# Reading the interface between a minibinder and a MAM domain protein

The target is a MAM domain-containing protein from the Terrabacteria group, possibly just one domain of it: MSLLRSLRANVSPLFFEETRVSRYVVLGDSAVGITAPGQAPGVVGSQWAPRFDAPGIVPGAHAVIYFGAKPETEAATFSVRLTRSPEHLMIHKFTDGSPHSWHQIIRPHVLTEVDNELIFNVSSDGRVTFSDVVILYTSDRLTISKPPVIKQ

The starting design is a 68-residue minibinder: MLSIDEIMEKYADKKGIVDILEYSYDSKNPPAIFRLRDGVFYSEKYKVALSPEEFIEIAELIEEKKKR

Folding the sequences together gives this model.
């Protein structure tokens, strides 16, 4: 029986995995009403664009956005994107007045440790309440001295 | 955090929840399936609860499946 082999093998894999933890950042309050201003060609619609930091983020790992959304008007459409990504995470047109929840995978290298911006846009005359907006990510820090900063 | 091999083993017999999350990621109009309470994601419809870590692990699993 090789006690030395067993001891070293058990220690090495555990140390690598213990350096990464999952974390999450809650953005905004539980309800945000967004009404798009009147639209003309080239005019940016009404948006909510919270900013946040992700201390210790592992840039090569995937992240997840989770959020709830409830239409306050019948003809609401919204889109969600991150400023550093050219692609929208999603675009949705409500077909009923029911609240929904979504989760979307955020590609590696899109989030950074500081100055992330998540953008929600709502269609003209649409109003949507977003709730429980959460970013989940992998961190290489076991301890952080303060929670991720929520910016509006 | 688990390695990708450990994630694949952990979820090998949990295909149901993996499929639900994968469908929701790819759907243009997914059903509302989770609520957040006290850092845990609950689905009354599917009678499951997921931690933030499990959400991330399943996301890594789904993306790994796309590579293979």
């Amino acid at each position: 029986m090789s006690l030395l082999r067993s001891l070293r093998a058990n220690v090495s894999p555990l140390f690598f995995e213990e350096t990464r933890v999952s974390r999450y950042v809650v953005l905004g309050d539980s309800a945000v009403g967004i009404t798009a201003p009147g639209q003309a060609p080239g005019v940016v619609g009404s948006q909510w664009a919270p900013r946040f930091d992700a201390p210790g983020i592992v840039p090569g790992a995937h992240a997840v956005i989770y959020f709830g959304a409830k239409p306050e008007t019948e003809a609401a459409t919204f889109s969600v994107r991150l400023t550093r990504s050219p692609e929208h995470l999603m675009i949705h047109k409500f077909t009923d007045g029911s609240p929904h929840s979504w989760h979307q995978i955020i590609r590696p290298h899109v989030l950074t440790e500081v100055d992330n911006e998540l953008i929600f846009n709502v269609s003209s005359d649409g109003r949507v309440t977003f709730s429980d907006v959460v970013i989940l990510y992998t961190s290489d820090r076991l301890t952080i001295s303060k929670p991720p900063v929520i910016k509006q | 955090m688990l390695s990708i091999d450990e994630i694949m083993e952990k979820y090998a017999d949990k295909k149901g929840i993996v499929d639900i999350l994968e469908y929701s990621y790819d759907s243009k109009n997914p059903p509302a399936i989770f609520r957040l309470r006290d850092g845990v994601f609950y689905s009354e419809k599917y009678k499951v609860a997921l931690s933030p870590e499990e959400f991330i692990e399943i996301a890594e699993l789904i993306e790994e499946k796309k590579k293979r």

The site is a face of target strands carrying Tyr24, Tyr66, Val134 and Leu136, along with the stretch from His100 to Ile105 and nearby loops. The binder meets it with helices 2 and 3, a strand and a long loop. All structures and binding effects here are predicted by computation, and none was measured in a lab.

Each mutant is built on and compared with the baseline, the best design so far.

## The long loop and helix 2

What does F34Y do in the binder's long loop? Computed binding goes down sharply. The backbone of Phe34 hydrogen-bonds to the target's Tyr66 and Ser101, but the mutant cannot be placed reliably on the target. The added hydroxyl may lack room or a partner, though there are no new contacts to confirm this.

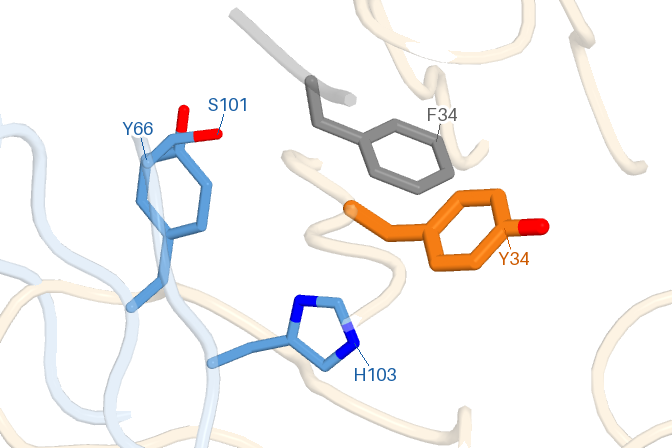
F34Y overlaid on the baseline pose, with the old side chain in gray, the new in orange, and target Tyr66, Ser101 and His103 in blue. Here and below, any dashes link polar atoms that lie close in one sampled model; the text counts only contacts that most of the models share.

How does L21N fare on helix 2? It is strongly disfavored by the calculation. Leu21 rests against the target's His103, whereas the mutant's position is uncertain. Asparagine is more polar and a poorer helix former, so it may weaken both that contact and the helix.

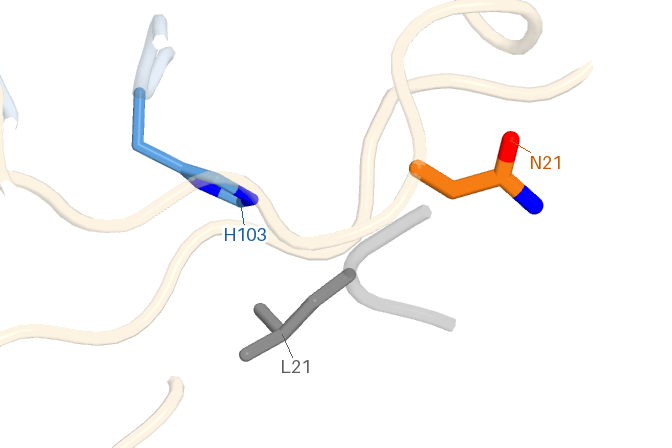
L21N overlaid on the baseline pose beside target His103.

## Around the binder's strands

What happens with K28P+L36M, in the long loop and strand 1? Computed binding goes up. Pro28 keeps the backbone hydrogen bond that lysine made to the target's His92. Leu36 only grazed the target's Tyr66 and Val134, while Met36 settles against Tyr24 and Val134.

The binder also gains backbone hydrogen bonds from Asn29 to target His100 and from Gly39 to target Tyr24, although Ser24, Glu60 and Ile62 lose contacts. Methionine's reach and proline's stiffness could both help, and their shares cannot be separated. Both changes enter the baseline.

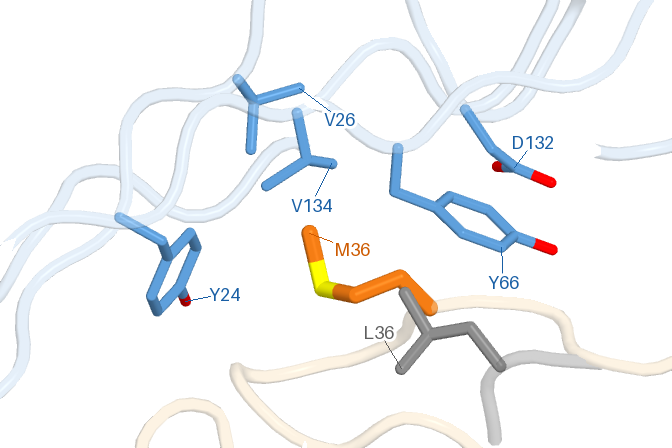
L36M among target Tyr24, Val26, Tyr66, Asp132 and Val134.

What about D38G, in the turn after strand 1? The calculation disfavors it. Asp38 just brushes the target's Tyr24, and glycine makes no lasting contact. The binder's Ile33 also loses its backbone hydrogen bond to target Ser101, so a more flexible turn may unsettle the loop nearby.

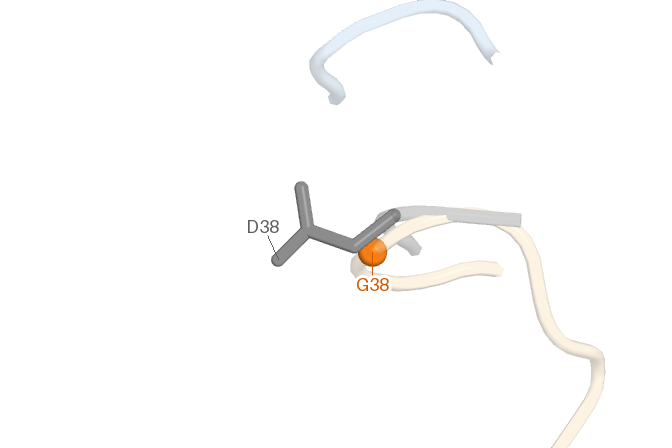
D38G, with the old binder laid onto the new pose and no target residue near enough to draw.

Where does F41W+P52M, on strand 2 and helix 3, take the design? Computed binding goes down a long way. Phe41 lies against the target's Tyr66, Val134 and Leu136, and Pro52 also touches Leu136. The mutant yields no trustworthy complex. Two larger side chains may crowd this hydrophobic patch, but neither can be singled out.

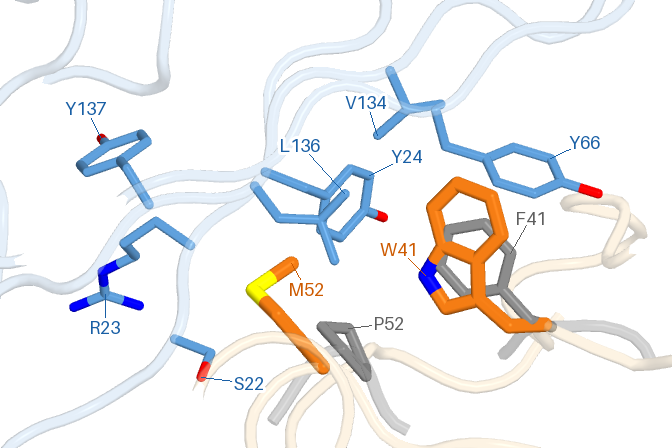
F41W+P52M near target Ser22, Tyr24, Tyr66, Val134 and Leu136.

How does G39H fare in the turn between the strands? It is disfavored by the calculation. Gly39 hydrogen-bonds to the target's Tyr24 through its backbone, while histidine both bonds to that residue and leans on it. Farther off, the binder's Asn29 loses a hydrogen bond to target His92. The added local contact does not explain the drop; perhaps the turn needs a backbone shape that glycine adopts more easily.

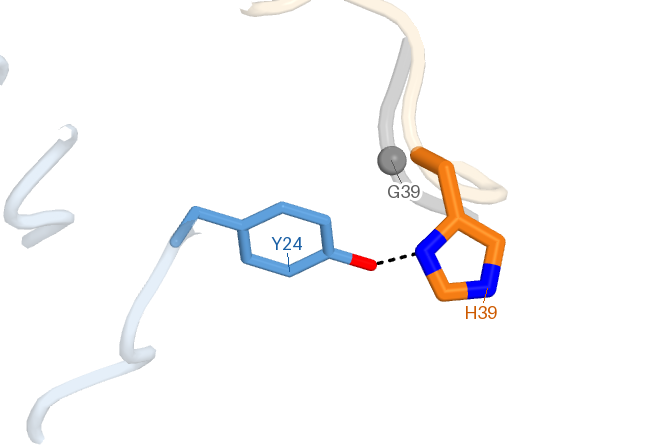
G39H beside target Tyr24.

## Helices 2 and 3

What comes of S24K+A59F, one change on each helix? Computed binding goes down steeply. The binder's Ser24 sits lightly against the target's Ser101 and His103, and Ala59 skims Val64, His103 and Ile105. With lysine and phenylalanine, no dependable binding arrangement emerges. Light contact need not mean spare room, and either large side chain could be forcing the surfaces apart.

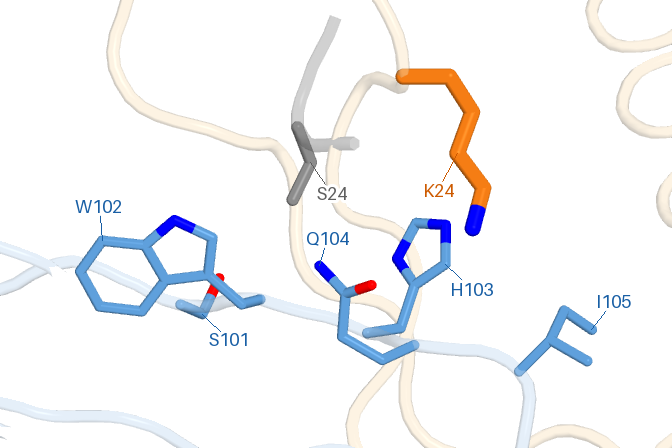
S24K overlaid on the baseline pose along target Ser101 to Ile105.

What is the effect of E63Y, near the end of helix 3? The calculation strongly favors it. Glu63 touches the target's Ile105, while tyrosine lies against both Ile105 and His62. A broad aromatic ring probably covers these side chains better than a charged carboxylate can.

The binder's Ser24 now also touches target Trp102 and hydrogen-bonds to His103, including backbone to backbone. Leu21 slips off His103, and Asn29 gives up its bonds to target His92 and His100. Tyr63 joins the baseline.

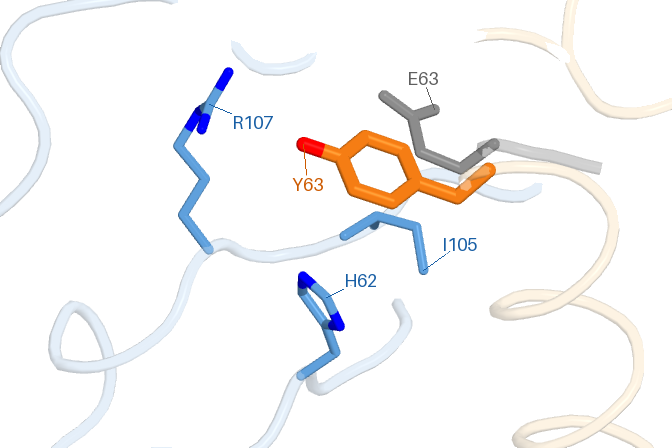
E63Y with target His62, Ile105 and Arg107.

## The long loop and strand 1

How does N29H+R37Y turn out? Computed binding goes down substantially. Asn29 hydrogen-bonds to the target's Thr95 and touches His100; histidine instead rests on His92 and Thr95 without that bond. Neither arginine nor tyrosine at 37 holds a steady contact. The binder's Ser24 loses its hold on target Trp102 and His103, which may matter, but the cost cannot be assigned to one change.

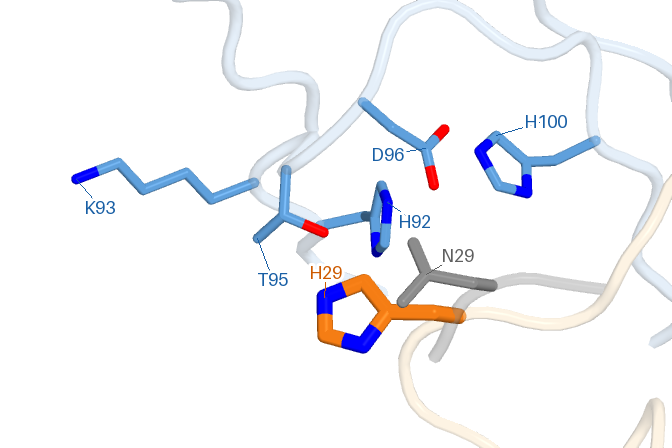
N29H near target His92, Thr95, Asp96 and His100.

And N29D+F34L, both in the long loop? This mutant is disfavored by the calculation. Asp29 hydrogen-bonds to the target's His92, Thr95 and His100, a richer network than asparagine's, but brings its negative charge close to Asp96. Leu34 preserves the backbone bond to target Tyr66, while the binder's Ser24 again lets go of Trp102 and His103. Repulsion and those losses may outweigh the new bonds, and leucine's part is unresolved.

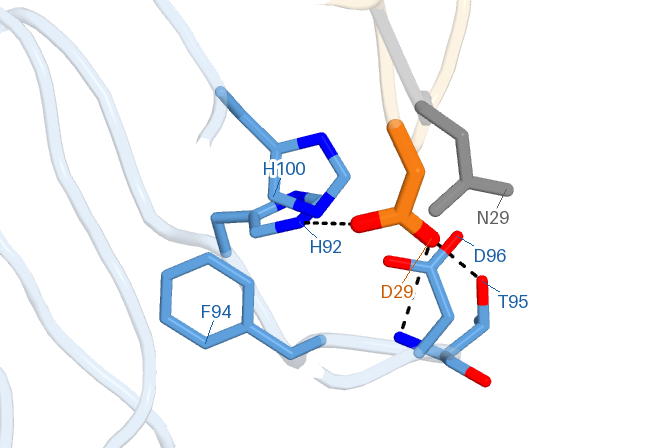
N29D among target His92, Phe94, Thr95, Asp96 and His100.

What happens when P30S+P31N replaces two neighboring prolines? Computed binding goes down heavily. Pro30 lies against the target's His100 and Trp102 and bonds to His100 through its backbone, while the backbone of Pro31 bonds to Ser101. In the mutant, Ser30 merely grazes Pro99 and His100, and Asn31 moves against Pro99. The binder's Tyr25 and Ser27 also lose backbone bonds to target Gln104 and Trp102. The prolines probably hold the loop in a shape that matches this stretch.

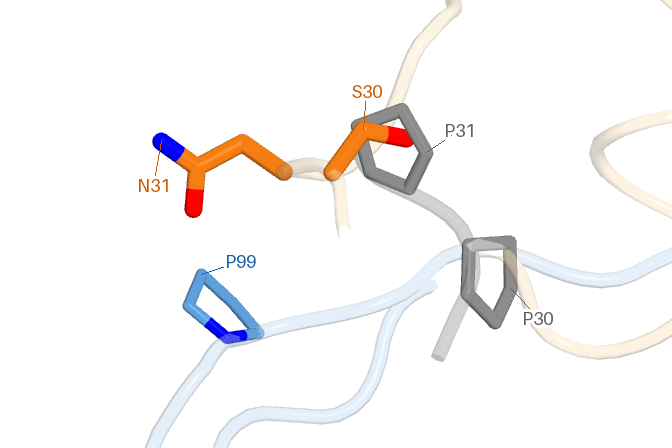
P30S+P31N near target Pro99, with the old binder laid onto the new pose.

How does the pairing P31N+F34L do? The calculation disfavors it. Asn31 has no stable contact in place of proline's bond to the target's Ser101, while Leu34 keeps its backbone bond to Tyr66 and also nestles against it. The loop appears to shift: Ala32 now bonds to target Ser101 and Ile33 touches Pro99 and His100, but the binder's Tyr25, Ser27 and Pro28 lose backbone bonds.

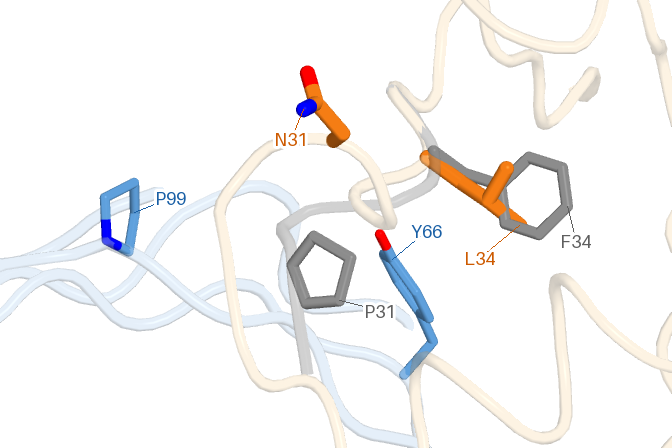
P31N+F34L with target Tyr66 and Pro99.

What does P31N do by itself? Computed binding goes down by a wide margin. Asn31 again loses the bond to the target's Ser101, and the binder's Ser24, Tyr25 and Ser27 lose backbone bonds along target Trp102 to Gln104. Replacing this proline is thus enough to disturb the contacts before it. The milder drop in the previous mutant suggests that Leu34 partly compensates in this altered loop.

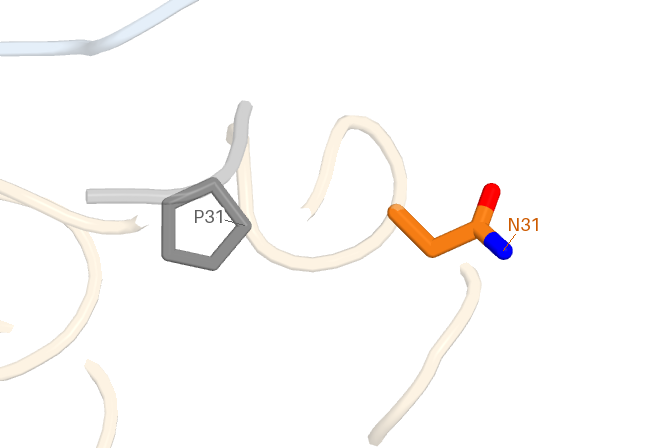
P31N, with the old binder laid onto the new pose and no target residue within drawing range.

What about R37K on strand 1? Computed binding stays about level. Neither side chain engages the target steadily, and the positive charge is preserved. The binder's Leu21 picks up a backbone hydrogen bond to target His103 with no clear benefit, and the baseline keeps arginine.

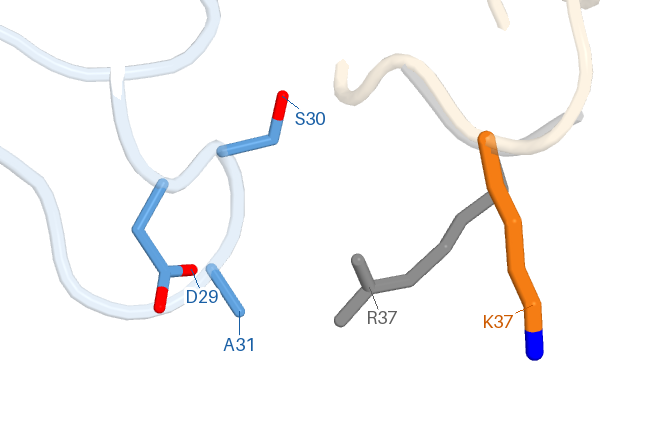
R37K with target Asp29, Ser30 and Ala31.

Where does P31N+A32M lead? It is heavily disfavored by the calculation. In the baseline, Pro31 bonds to the target's Ser101, while Ala32 pairs its backbone with Pro99 and touches Pro99 and His100. The mutant's placement is too uncertain to read. Since P31N alone is already very costly, this says little about methionine except that it offers no rescue.

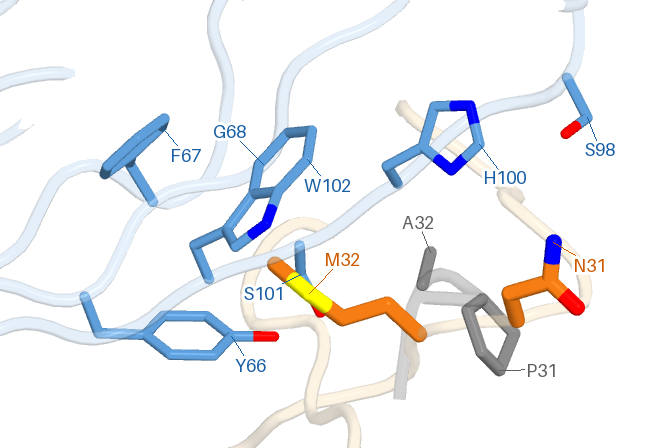
P31N+A32M overlaid on the baseline pose near target Tyr66, His100, Ser101 and Trp102.

How does a smaller replacement, P31S, compare? Computed binding goes down markedly. Serine loses the bond to the target's Ser101 and only brushes His100. The binder's Ser24, Pro30 and Met36 also come away from target Trp102, His100 and Val26, respectively. With serine and asparagine both costly, the likely missing ingredient is the backbone restraint of proline's ring.

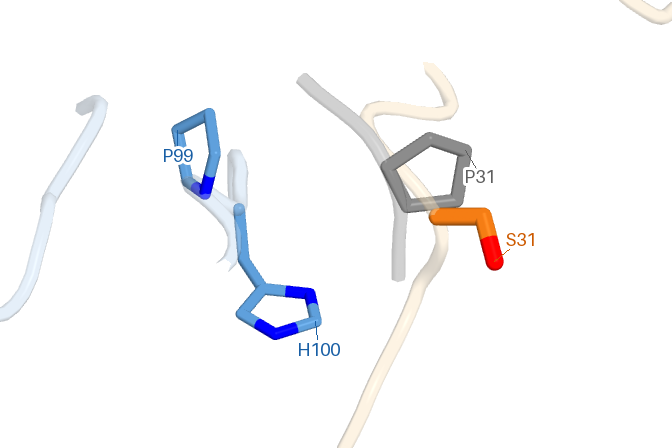
P31S beside target Pro99 and His100.

## The helices and the loop along the target's strands

What does P52I do at the start of helix 3? The calculation disfavors it strongly. Pro52 touches the target's Leu136, and isoleucine extends that contact to Ser22 and Tyr24. Across the interface, however, the binder's Ser24 detaches from target Trp102 and His103. Proline suits the start of a helix, and a bulkier, branched residue may tilt the binder off those contacts.

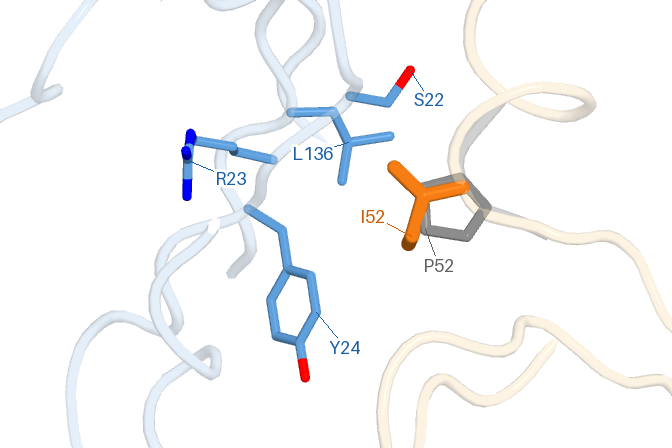
P52I with target Ser22, Arg23, Tyr24 and Leu136.

What is the result of S24D on helix 2? Computed binding goes down. Serine touches the target's Trp102 and hydrogen-bonds to His103, whereas aspartate only skims Ser101 to His103. The binder's Tyr25 and Ser27 lose their backbone bonds too, although Asn29 regains bonds to target His92 and His100. Consistent with the earlier lysine mutant, this spot seems to suit a small, neutral side chain.

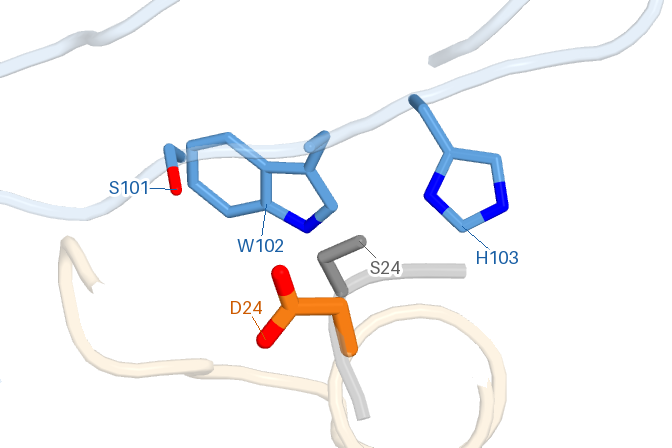
S24D beside target Ser101, Trp102 and His103.

How does A32H fare in the long loop? It is favored by the calculation. Histidine keeps alanine's backbone pairing with the target's Pro99 and its contacts with Pro99 and His100, then adds contact with Ser101 and a hydrogen bond to Asp132. The binder's Pro31 also gains a backbone-to-backbone bond with Ser101. The ring appears to fill available space and reach a polar partner without displacing the loop. His32 enters the baseline.

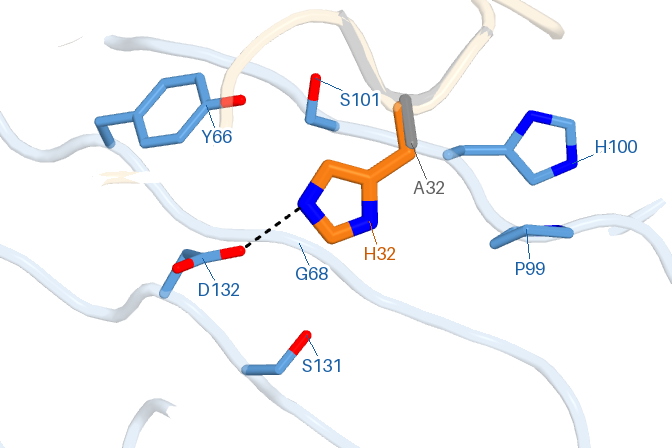
A32H among target Tyr66, Pro99, His100, Ser101 and Asp132.

## What this target wants from a binder

The best design carries K28P+A32H+L36M+E63Y, and its computed binding is far above the starting design's: MLSIDEIMEKYADKKGIVDILEYSYDSPNPPHIFRMRDGVFYSEKYKVALSPEEFIEIAELIYEKKKR

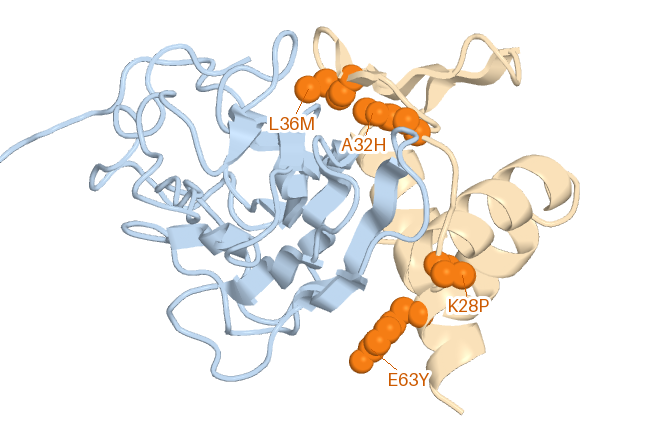
The final complex, with the target in pale blue, the binder in pale orange and the side chains that differ from the start as orange spheres.

The predictions favor a firmly shaped binder segment whose backbone hydrogen-bonds along the target's Pro99 to Gln104. That calls for a small, neutral serine at binder position 24 and proline at 31, with Pro30 against target Trp102. Asn29 supplies an uncharged partner for target Thr95, and His32 a polar ring that reaches Asp132.

Beside this segment, the modelled interface relies on hydrophobic side chains. The binder's Phe34, Met36, Phe41, Phe55 and Ile56 cover the patch formed by target Tyr24, Tyr66, Val134 and Leu136. An aromatic ring at binder position 63, against target His62 and Ile105, brings the largest predicted gain. Asp38, Gly39 and Pro52 are best kept, probably for the shape they give the binder, while position 37 accepts either arginine or lysine.

The calculations argue against replacing Pro31, putting charge at binder position 24, or using asparagine at 21 or tyrosine at 34. Extra bulk at 52 is also disfavored, and paired changes suggest caution with bulk at 41 and 59 or a negative charge near target Asp96. Above all, the predictions favor new contacts that leave the binder's hold on the target's Ser101 to Gln104 intact.